The binder covers a patch of the bacterial small ribosomal subunit protein bS16 made up of several strands and the loops beside them, where hydrophobic side chains lie among acidic and basic ones. The binder is a nanobody, and both chains are numbered sequentially, without an antibody numbering scheme. Every structure and binding outcome described here comes from computation rather than measurement.

Target sequence: MAVKLRLKRIGGRQKPFYRIVAADSRSPRDGKFIEMIGTYNPVKGKDEINIDEEKALKWLNNGAEVTDTVRNIFSRKGIMEKYANSKTKASKKEVKKD

Starting nanobody: QVQLQESGGGLEQPGGSLRLSCATSGVIGKILIVGWYRQAPGKQRELVATFIYDEGEDYADFVEGRFTISRDNAKNTVYLQMNGLRPEDTAVYYCHALIKDYRTGRLNDYWGQGTQVTVSS

Computed backbone of the complex, before any changes:
């Protein structure tokens, strides 16, 4: 199952408010999702971002694809930096000599 | 623990009115969204109306100006005034809140038990 991290709109048309969700990549944009990771409220002059960092890193470590918008949000909150740092430490290879 | 308690449902005739109430308690956090959803038999739960923190209210298109969401912060209560009721408004109405816990920073959805609204000819 391929998982994508994307925005899902909450509420009516006049006031955008989004969940940040993990969803099956085959699911429709407005369809069901697996788990809520956070919220994004795009208020001019004071964007509000709330993220469950543990969940965000869990899905990133599990190989979820990330939409450009969610990647930008995660970067603004330092999550992409933390993820990159954890991958660098985990990807260190041992070289064996006889 | 966070509790949402709905009341005010009942039986009405087309064109009638009902006012739903949702009392909230046990909140140790920031309410990001509070509002109302409904679910008719065999249908998916759908948004009716919301308050978005610091943004105000928004409505689903099918409301067509008939319903008004309001709140009394002193009483920790959210209301849905339903006017011009139609048979298709028949559903269980659920109070919903999305809350960020101040202690843990975790985000959770909370739901009430639902209150039945029935509109018959």
């Amino acid at each position: 199952m391929a998982v994508k991290l994307r925005l899902k709109r909450i509420g009516g048309r006049q006031k955008p408010f989004y969940r940040i969700v993990a969803a099956d990549s085959r699911s429709p944009r407005d369809g069901k999702f697996i788990e809520m990771i956070g919220t994004y409220n795009p208020v001019k002059g004071k964007d509000e971002i709330n993220i469950d960092e543990e969940k965000a890193l869990k899905w990133l470590n599990n190989g979820a694809e990330v939409t450009d918008t969610v990647r930008n949000i995660f970067s603004r909150k330092g999550i992409m930096e933390k993820y990159a740092n954890s991958k660098t430490k985990a990807s260190k290879k041992e070289v064996k000599k006889d | 623990q966070v509790q949402l308690q709905e009341s005010g449902g009942g039986l009405e005739q087309p064109g009638g009115s009902l006012r739903l109430s949702c009392a909230t308690s046990g909140v140790i956090g920031k309410i990001l969204i509070v509002g109302w959803y409904r679910q008719a038999p065999g249908k998916q739960r759908e948004l009716v109306a919301t308050f978005i923190y610091d943004e105000g209210e928004d409505y689903a298109d099918f409301v067509e100006g008939r319903f008004t969401i309001s709140r009394d912060n002193a009483k920790n209560t959210v209301y849905l005034q339903m006017n011009g009721l139609r048979p298709e408004d028949t559903a269980v109405y659920y109070c919903h809140a999305l809350i960020k816990d101040y202690r843990t920073g975790r985000l959770n959805d909370y739901w009430g038990q639902g209150t039945q609204v029935t509109v018959s000819s």

The nanobody engages this surface through all three complementarity-determining regions (CDRs). Each trial mutates the working design, the best nanobody so far, and is compared with it.

The first trial changes leucine 32 to phenylalanine in CDR1, and predicted affinity drops sharply. Leu32 rests against the target's Phe17, whereas the variant cannot be reliably placed on the target. The rigid ring may be too bulky here, and leucine stays.

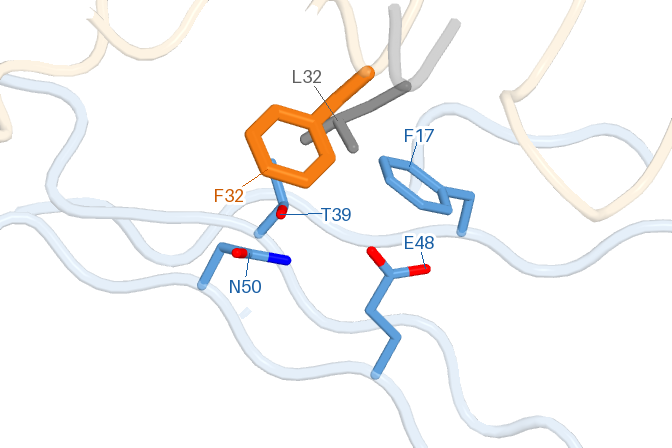
Leucine 32 to phenylalanine, with the old side chain gray, the new one orange, and target residues Phe17, Thr39, Glu48 and Asn50 blue. The close-ups each come from a single predicted structure, whose polar contacts are dashed; only those that persist from model to model count as bonds in the text.

Were the binder to take on leucine 107 to valine in CDR3, the expected result would be improved binding. The side chain keeps the target's Asn50 and exchanges Gly38 for Thr39, while binder Leu98 gains contact with target Phe17. The shorter side chain may let the loop settle closer. Val107 enters the working design.

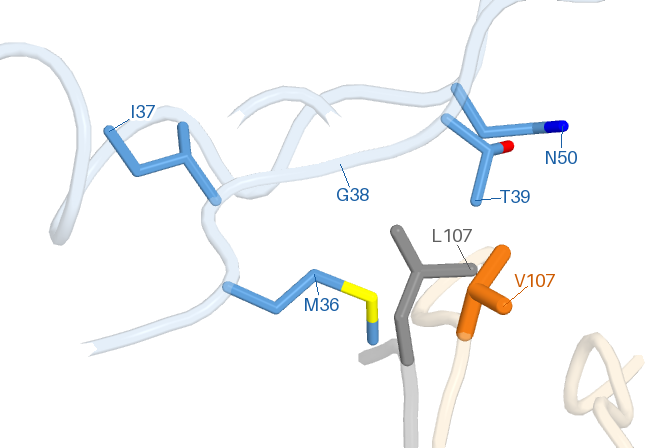
Leucine 107 to valine, beside target Met36, Gly38, Thr39 and Asn50.

Isoleucine 33 to valine and valine 34 to isoleucine in CDR1, with aspartate 54 to glutamate and glutamate 55 to glutamine in CDR2, shift modelled binding favorably. Gln55 retains hydrogen bonds to the target's Lys15 and Asn41 and adds one to the Pro16 backbone, plausibly because its amide can donate where a carboxylate cannot. Binder Tyr53 and Glu57 gain backbone hydrogen bonds to target Asn41 and Lys15, respectively. However, Val33 loses the target's Ile10, Glu54 gives up the salt bridge to target Lys46, and position 34 still makes no lasting contact. All four mutations are carried forward, though none can be credited individually.

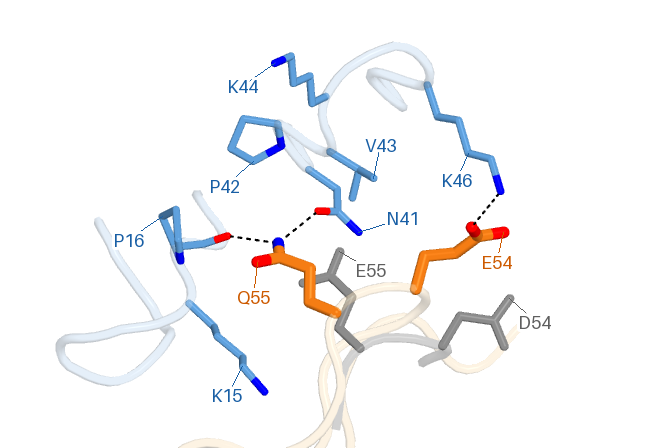
Glutamate 55 to glutamine and aspartate 54 to glutamate, near target Lys15, Pro16, Asn41, Val43 and Lys46.

With arginine 106 to tryptophan in CDR3, predicted affinity goes down. Arg106 forms a salt bridge with the target's Asp52, which tryptophan only grazes. That pairing apparently outweighs any repulsion from nearby target Lys55, and arginine is retained.

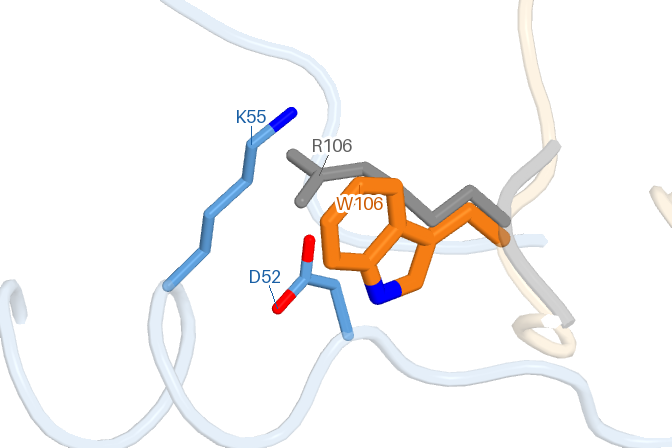
Arginine 106 to tryptophan, beside target Asp52 and Lys55.

Were the binder to adopt glutamine 55 to tryptophan and leucine 98 to arginine, a large loss of binding would be expected. No dependable complex emerges. Gln55 had hydrogen-bonded to the target's loops, and Leu98 in CDR3 had lain against target Ile10, Phe17 and Met36. Either bulk at the polar site or charge at the hydrophobic one could be responsible, and both are discarded.

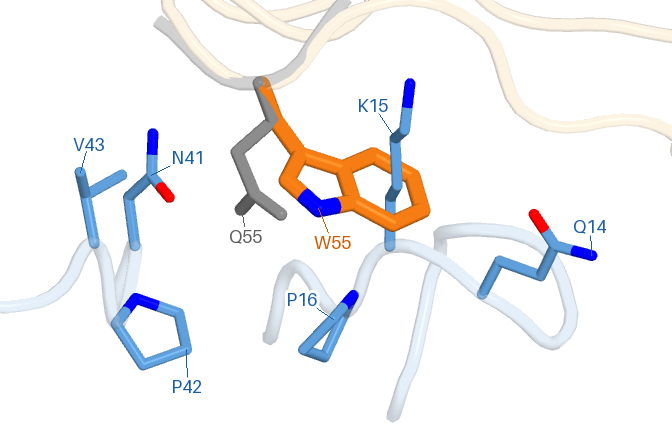
Glutamine 55 to tryptophan, with the variant laid onto the earlier pose near target Lys15, Pro16, Asn41 and Val43.

Aspartate 109 to asparagine in CDR3 shifts modelled binding very unfavorably. The salt bridge to the target's Arg19 disappears, and the nanobody adopts a different pose in which Asn109 hydrogen-bonds to target Met36 and Asp52. Since the two side chains are nearly the same shape, the charge probably anchors the original arrangement. Aspartate stays.

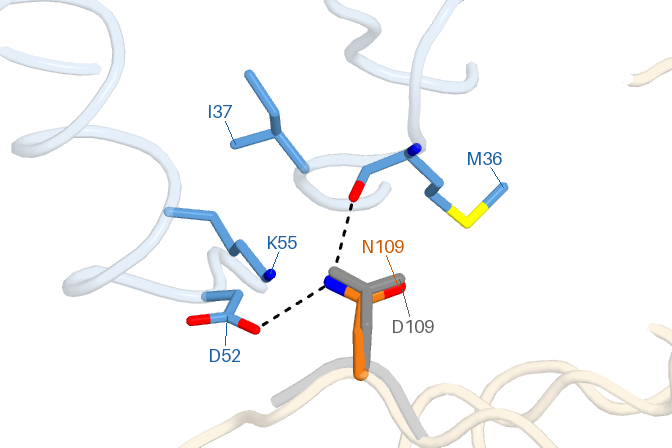
Aspartate 109 to asparagine, with the old binder laid onto the new pose near target Met36 and Asp52.

For tyrosine 53 to arginine together with glutamate 54 to aspartate, predicted affinity goes up. Arg53 keeps the backbone hydrogen bond to the target's Asn41, while the restored Asp54 recovers its salt bridge with target Lys46, despite lying near Glu48 on the same chain. The shorter acid appears better placed for this pairing, although its effect is not separated from that of Arg53. Both join the working design.

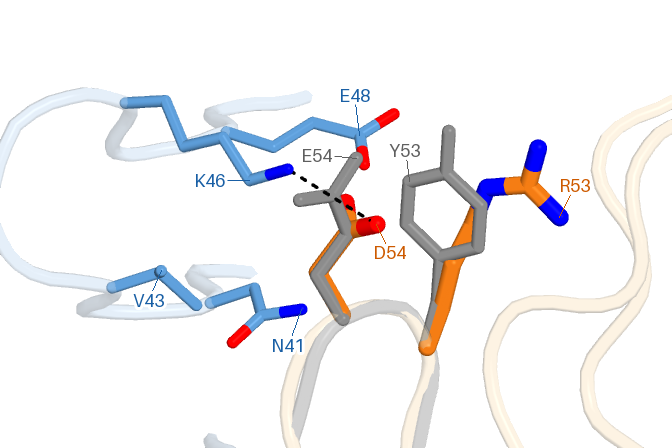
Glutamate 54 to aspartate and tyrosine 53 to arginine, near target Asn41, Val43, Lys46 and Glu48.

Introducing isoleucine 52 to arginine and arginine 53 to phenylalanine in CDR2 would be expected to weaken binding greatly. Arg52 still lies against the target's Lys15 and Phe17 and even adds hydrogen bonds, but Phe53 loses its hold on target Asn41 and binder Asp54 parts from target Lys46. The new bonds seem not to compensate for a disturbed loop, and the pair is dropped.

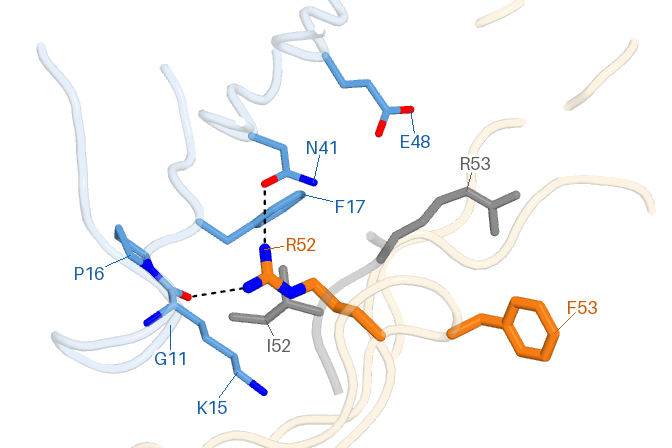
Isoleucine 52 to arginine and arginine 53 to phenylalanine, near target Lys15, Phe17 and Asn41.

Arginine 53 to lysine, aspartate 54 to arginine, tyrosine 59 to phenylalanine and leucine 98 to aspartate, placed in the working design, strongly reduce modelled binding. Lys53 and Arg54 form salt bridges with the target's Glu48, and Asp98 with its Arg19. Yet Arg54 now faces the like charge of target Lys46, position 98 leaves target Ile10 and Phe17, and binder Leu32 also loses Phe17. Phe59 sheds only a marginal contact. The added ion pairs are probably a poor exchange for hydrophobic packing, and none of the mutations is kept.

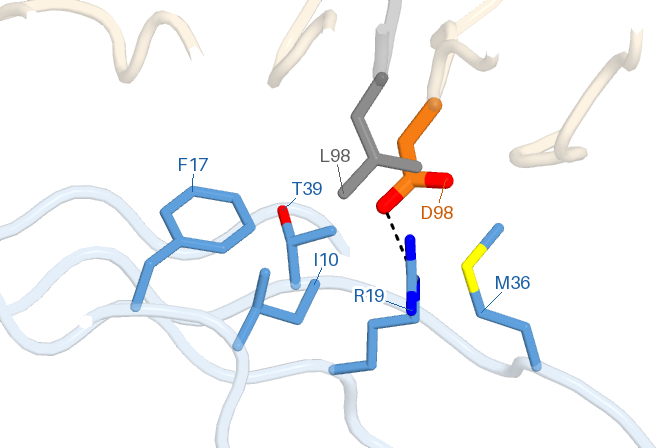
Leucine 98 to aspartate, among target Ile10, Phe17, Arg19, Met36 and Thr39.

When leucine 32, isoleucine 52 and glutamine 55 all change to arginine, and arginine 53 to tyrosine, predicted affinity falls steeply. The variant finds no credible placement. Positive charges replace two hydrophobic partners of the target's Phe17 and crowd toward its Lys15, a likely but unisolated cause. The working design stands.

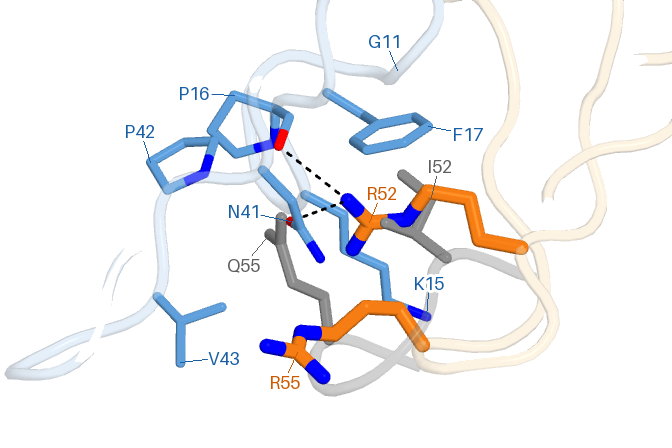
Glutamine 55 to arginine and isoleucine 52 to arginine, near target Lys15, Pro16, Phe17 and Asn41.

Were the binder to take on leucine 32 to valine, glutamate 57 to lysine, aspartate 58 to threonine and leucine 98 to isoleucine, expected binding would be about the same. Val32 preserves contact with the target's Phe17 and Thr39, and Lys57 preserves the backbone bond to its Lys15. Thr58 holds only target Gly12, releasing Gln14 and Lys15, while Ile98 moves from target Ile10 and Phe17 toward Thr39. New hydrogen bonds from binder Lys30 to target Asn50 and binder Val107 to target Asp52 may offset these and other losses. The set is not adopted.

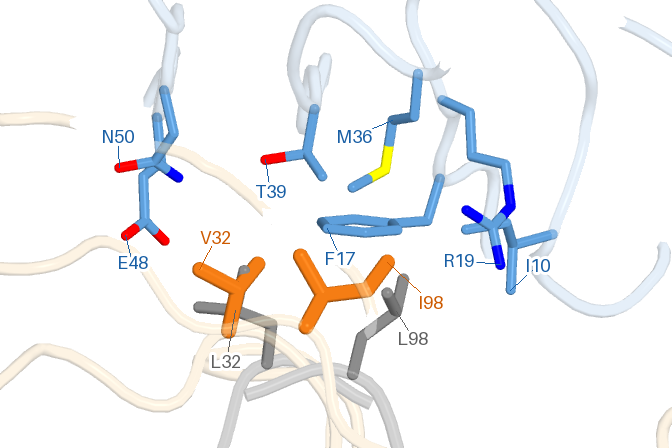
Leucine 98 to isoleucine and leucine 32 to valine, near target Ile10, Phe17, Met36 and Thr39.

Arginine 53 to aspartate, aspartate 54 to leucine, glutamine 55 to arginine and aspartate 58 to glycine shift modelled binding unfavorably. Asp53 brings a like charge near the target's Glu48, Leu54 cannot form the salt bridge with its Lys46, and Gly58 abandons the hydrogen bonds to its Gly12, Gln14 and Lys15. Arg55 still bonds to the target backbone, apparently without making up the deficit. All four are set aside.

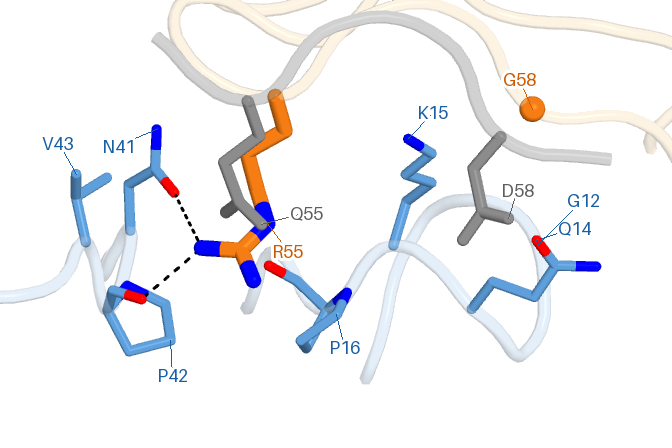
Glutamine 55 to arginine and aspartate 58 to glycine, near target Gly12, Gln14, Lys15, Pro16 and Pro42.

Predicted affinity for the variant with isoleucine 52 to glutamine and glutamine 55 to tyrosine goes far down. Gln52 only brushes the target's Lys15 and Phe17, and Tyr55 keeps a hydrogen bond to target Asn41 but loses those to Lys15 and Pro16. Weaker packing and lost backbone bonds may both contribute, and neither mutation is retained.

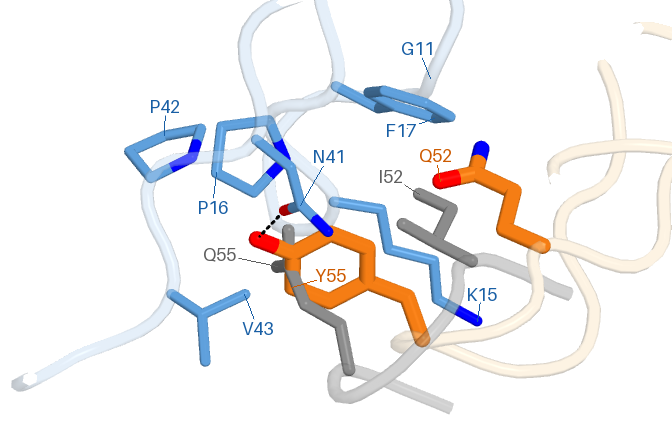
Glutamine 55 to tyrosine and isoleucine 52 to glutamine, near target Lys15, Pro16, Phe17 and Asn41.

Changing valine 33 to phenylalanine would be expected to leave binding essentially unchanged. The ring reaches the target's Ile10 as well as Phe17, but binder Leu32 loses target Thr39 and binder Asp58 loses its bond to target Gly12. Gain and loss seem to cancel, so valine remains.

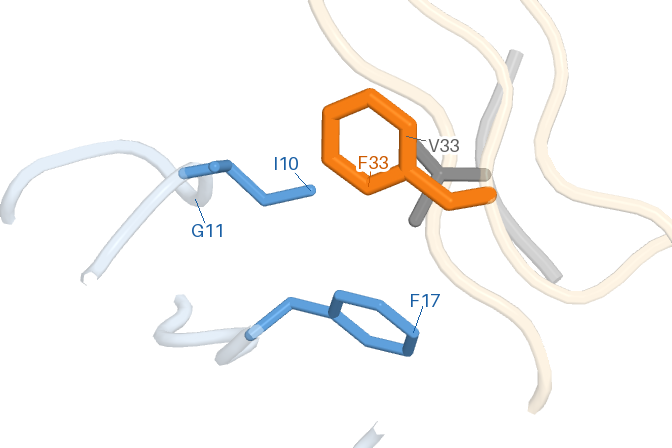
Valine 33 to phenylalanine, beside target Ile10, Gly11 and Phe17.

Glycine 56 to leucine and tyrosine 59 to lysine in CDR2 markedly weaken modelled binding. Neither position has much contact before or after, so direct interactions do not explain the result. Binder Arg53 trades its backbone bond to target Asn41 for a salt bridge with Glu48, hinting that the loop may need glycine's flexibility. The pair is rejected.

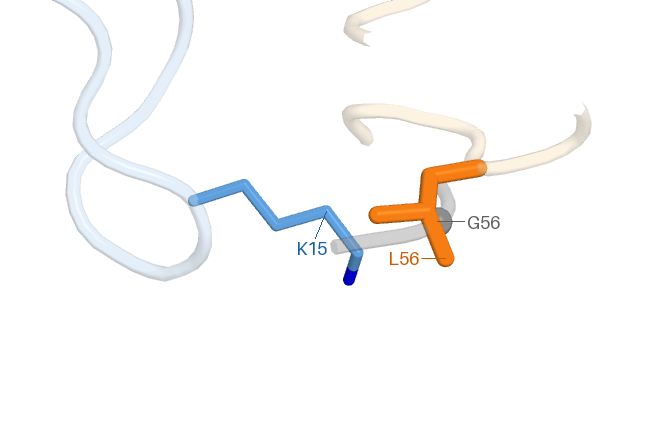
Glycine 56 to leucine, beside target Lys15.

With isoleucine 52 to phenylalanine and glycine 56 to arginine, predicted affinity drops substantially. Phe52 keeps the target's Phe17 but loses its Lys15. Arg56 gains a hydrogen bond to target Asn41, while binder Arg53 loses its own and binder Asp54 separates from target Lys46. CDR2 again appears displaced, and the working design is unchanged.

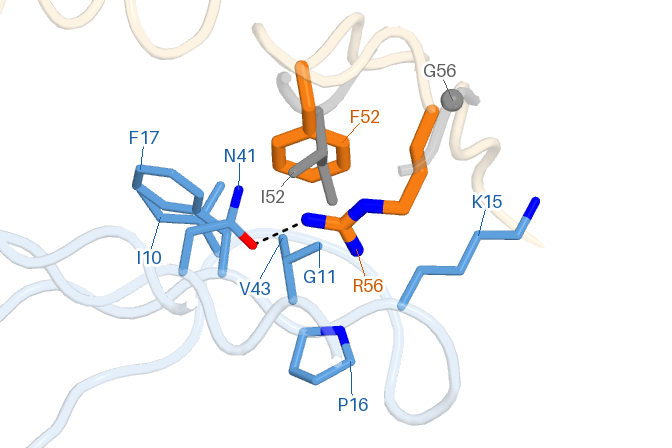
Isoleucine 52 to phenylalanine and glycine 56 to arginine, near target Lys15, Phe17 and Asn41.

The best design overall comes from the seventh trial and is predicted to bind far better than the start, with a confidently modelled interface. It carries Val33, Ile34, Arg53, Gln55 and Val107, with position 54 back at aspartate.

Final nanobody: QVQLQESGGGLEQPGGSLRLSCATSGVIGKILVIGWYRQAPGKQRELVATFIRDQGEDYADFVEGRFTISRDNAKNTVYLQMNGLRPEDTAVYYCHALIKDYRTGRVNDYWGQGTQVTVSS

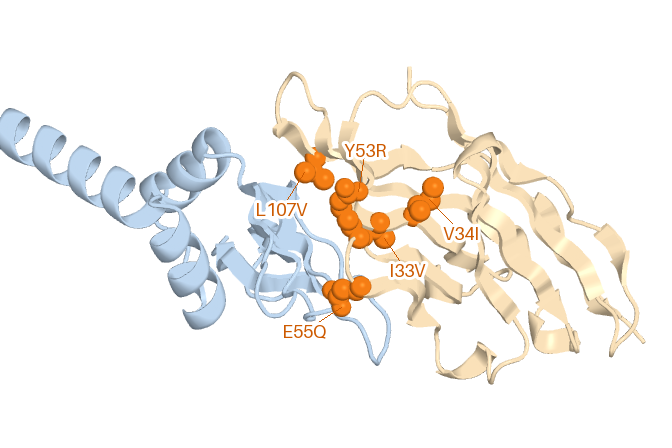
The whole final complex, with the target pale blue, the binder pale orange, and side chains that differ from the start as orange spheres.

The predictions favor a binder that covers the target's Ile10, Phe17, Met36 and Thr39 with aliphatic side chains: leucine at 32 and 98, isoleucine at 52 and valine at 107. Position 33 accepts an aromatic ring, whereas 32 does not. Around this center they favor Asp109 opposite target Arg19, Arg106 near target Asp52 and, less cleanly isolated, Asp54 opposite target Lys46. CDR2 fares best with Gln55 and Gly56, in a shape that preserves its hydrogen bonds to target Lys15, Pro16 and Asn41. Binder Asp58 also grips the target backbone, though threonine is tolerated there in one combination.

The predictions disfavor removing the charge at 106 or 109. On the evidence of combined mutations, they also disfavor charged residues at 32, 52 or 98, aromatic residues at 55, and replacing Ile52 or Gly56. New salt bridges or hydrogen bonds offer little predicted benefit when they come at the expense of the hydrophobic center or the fit of CDR2.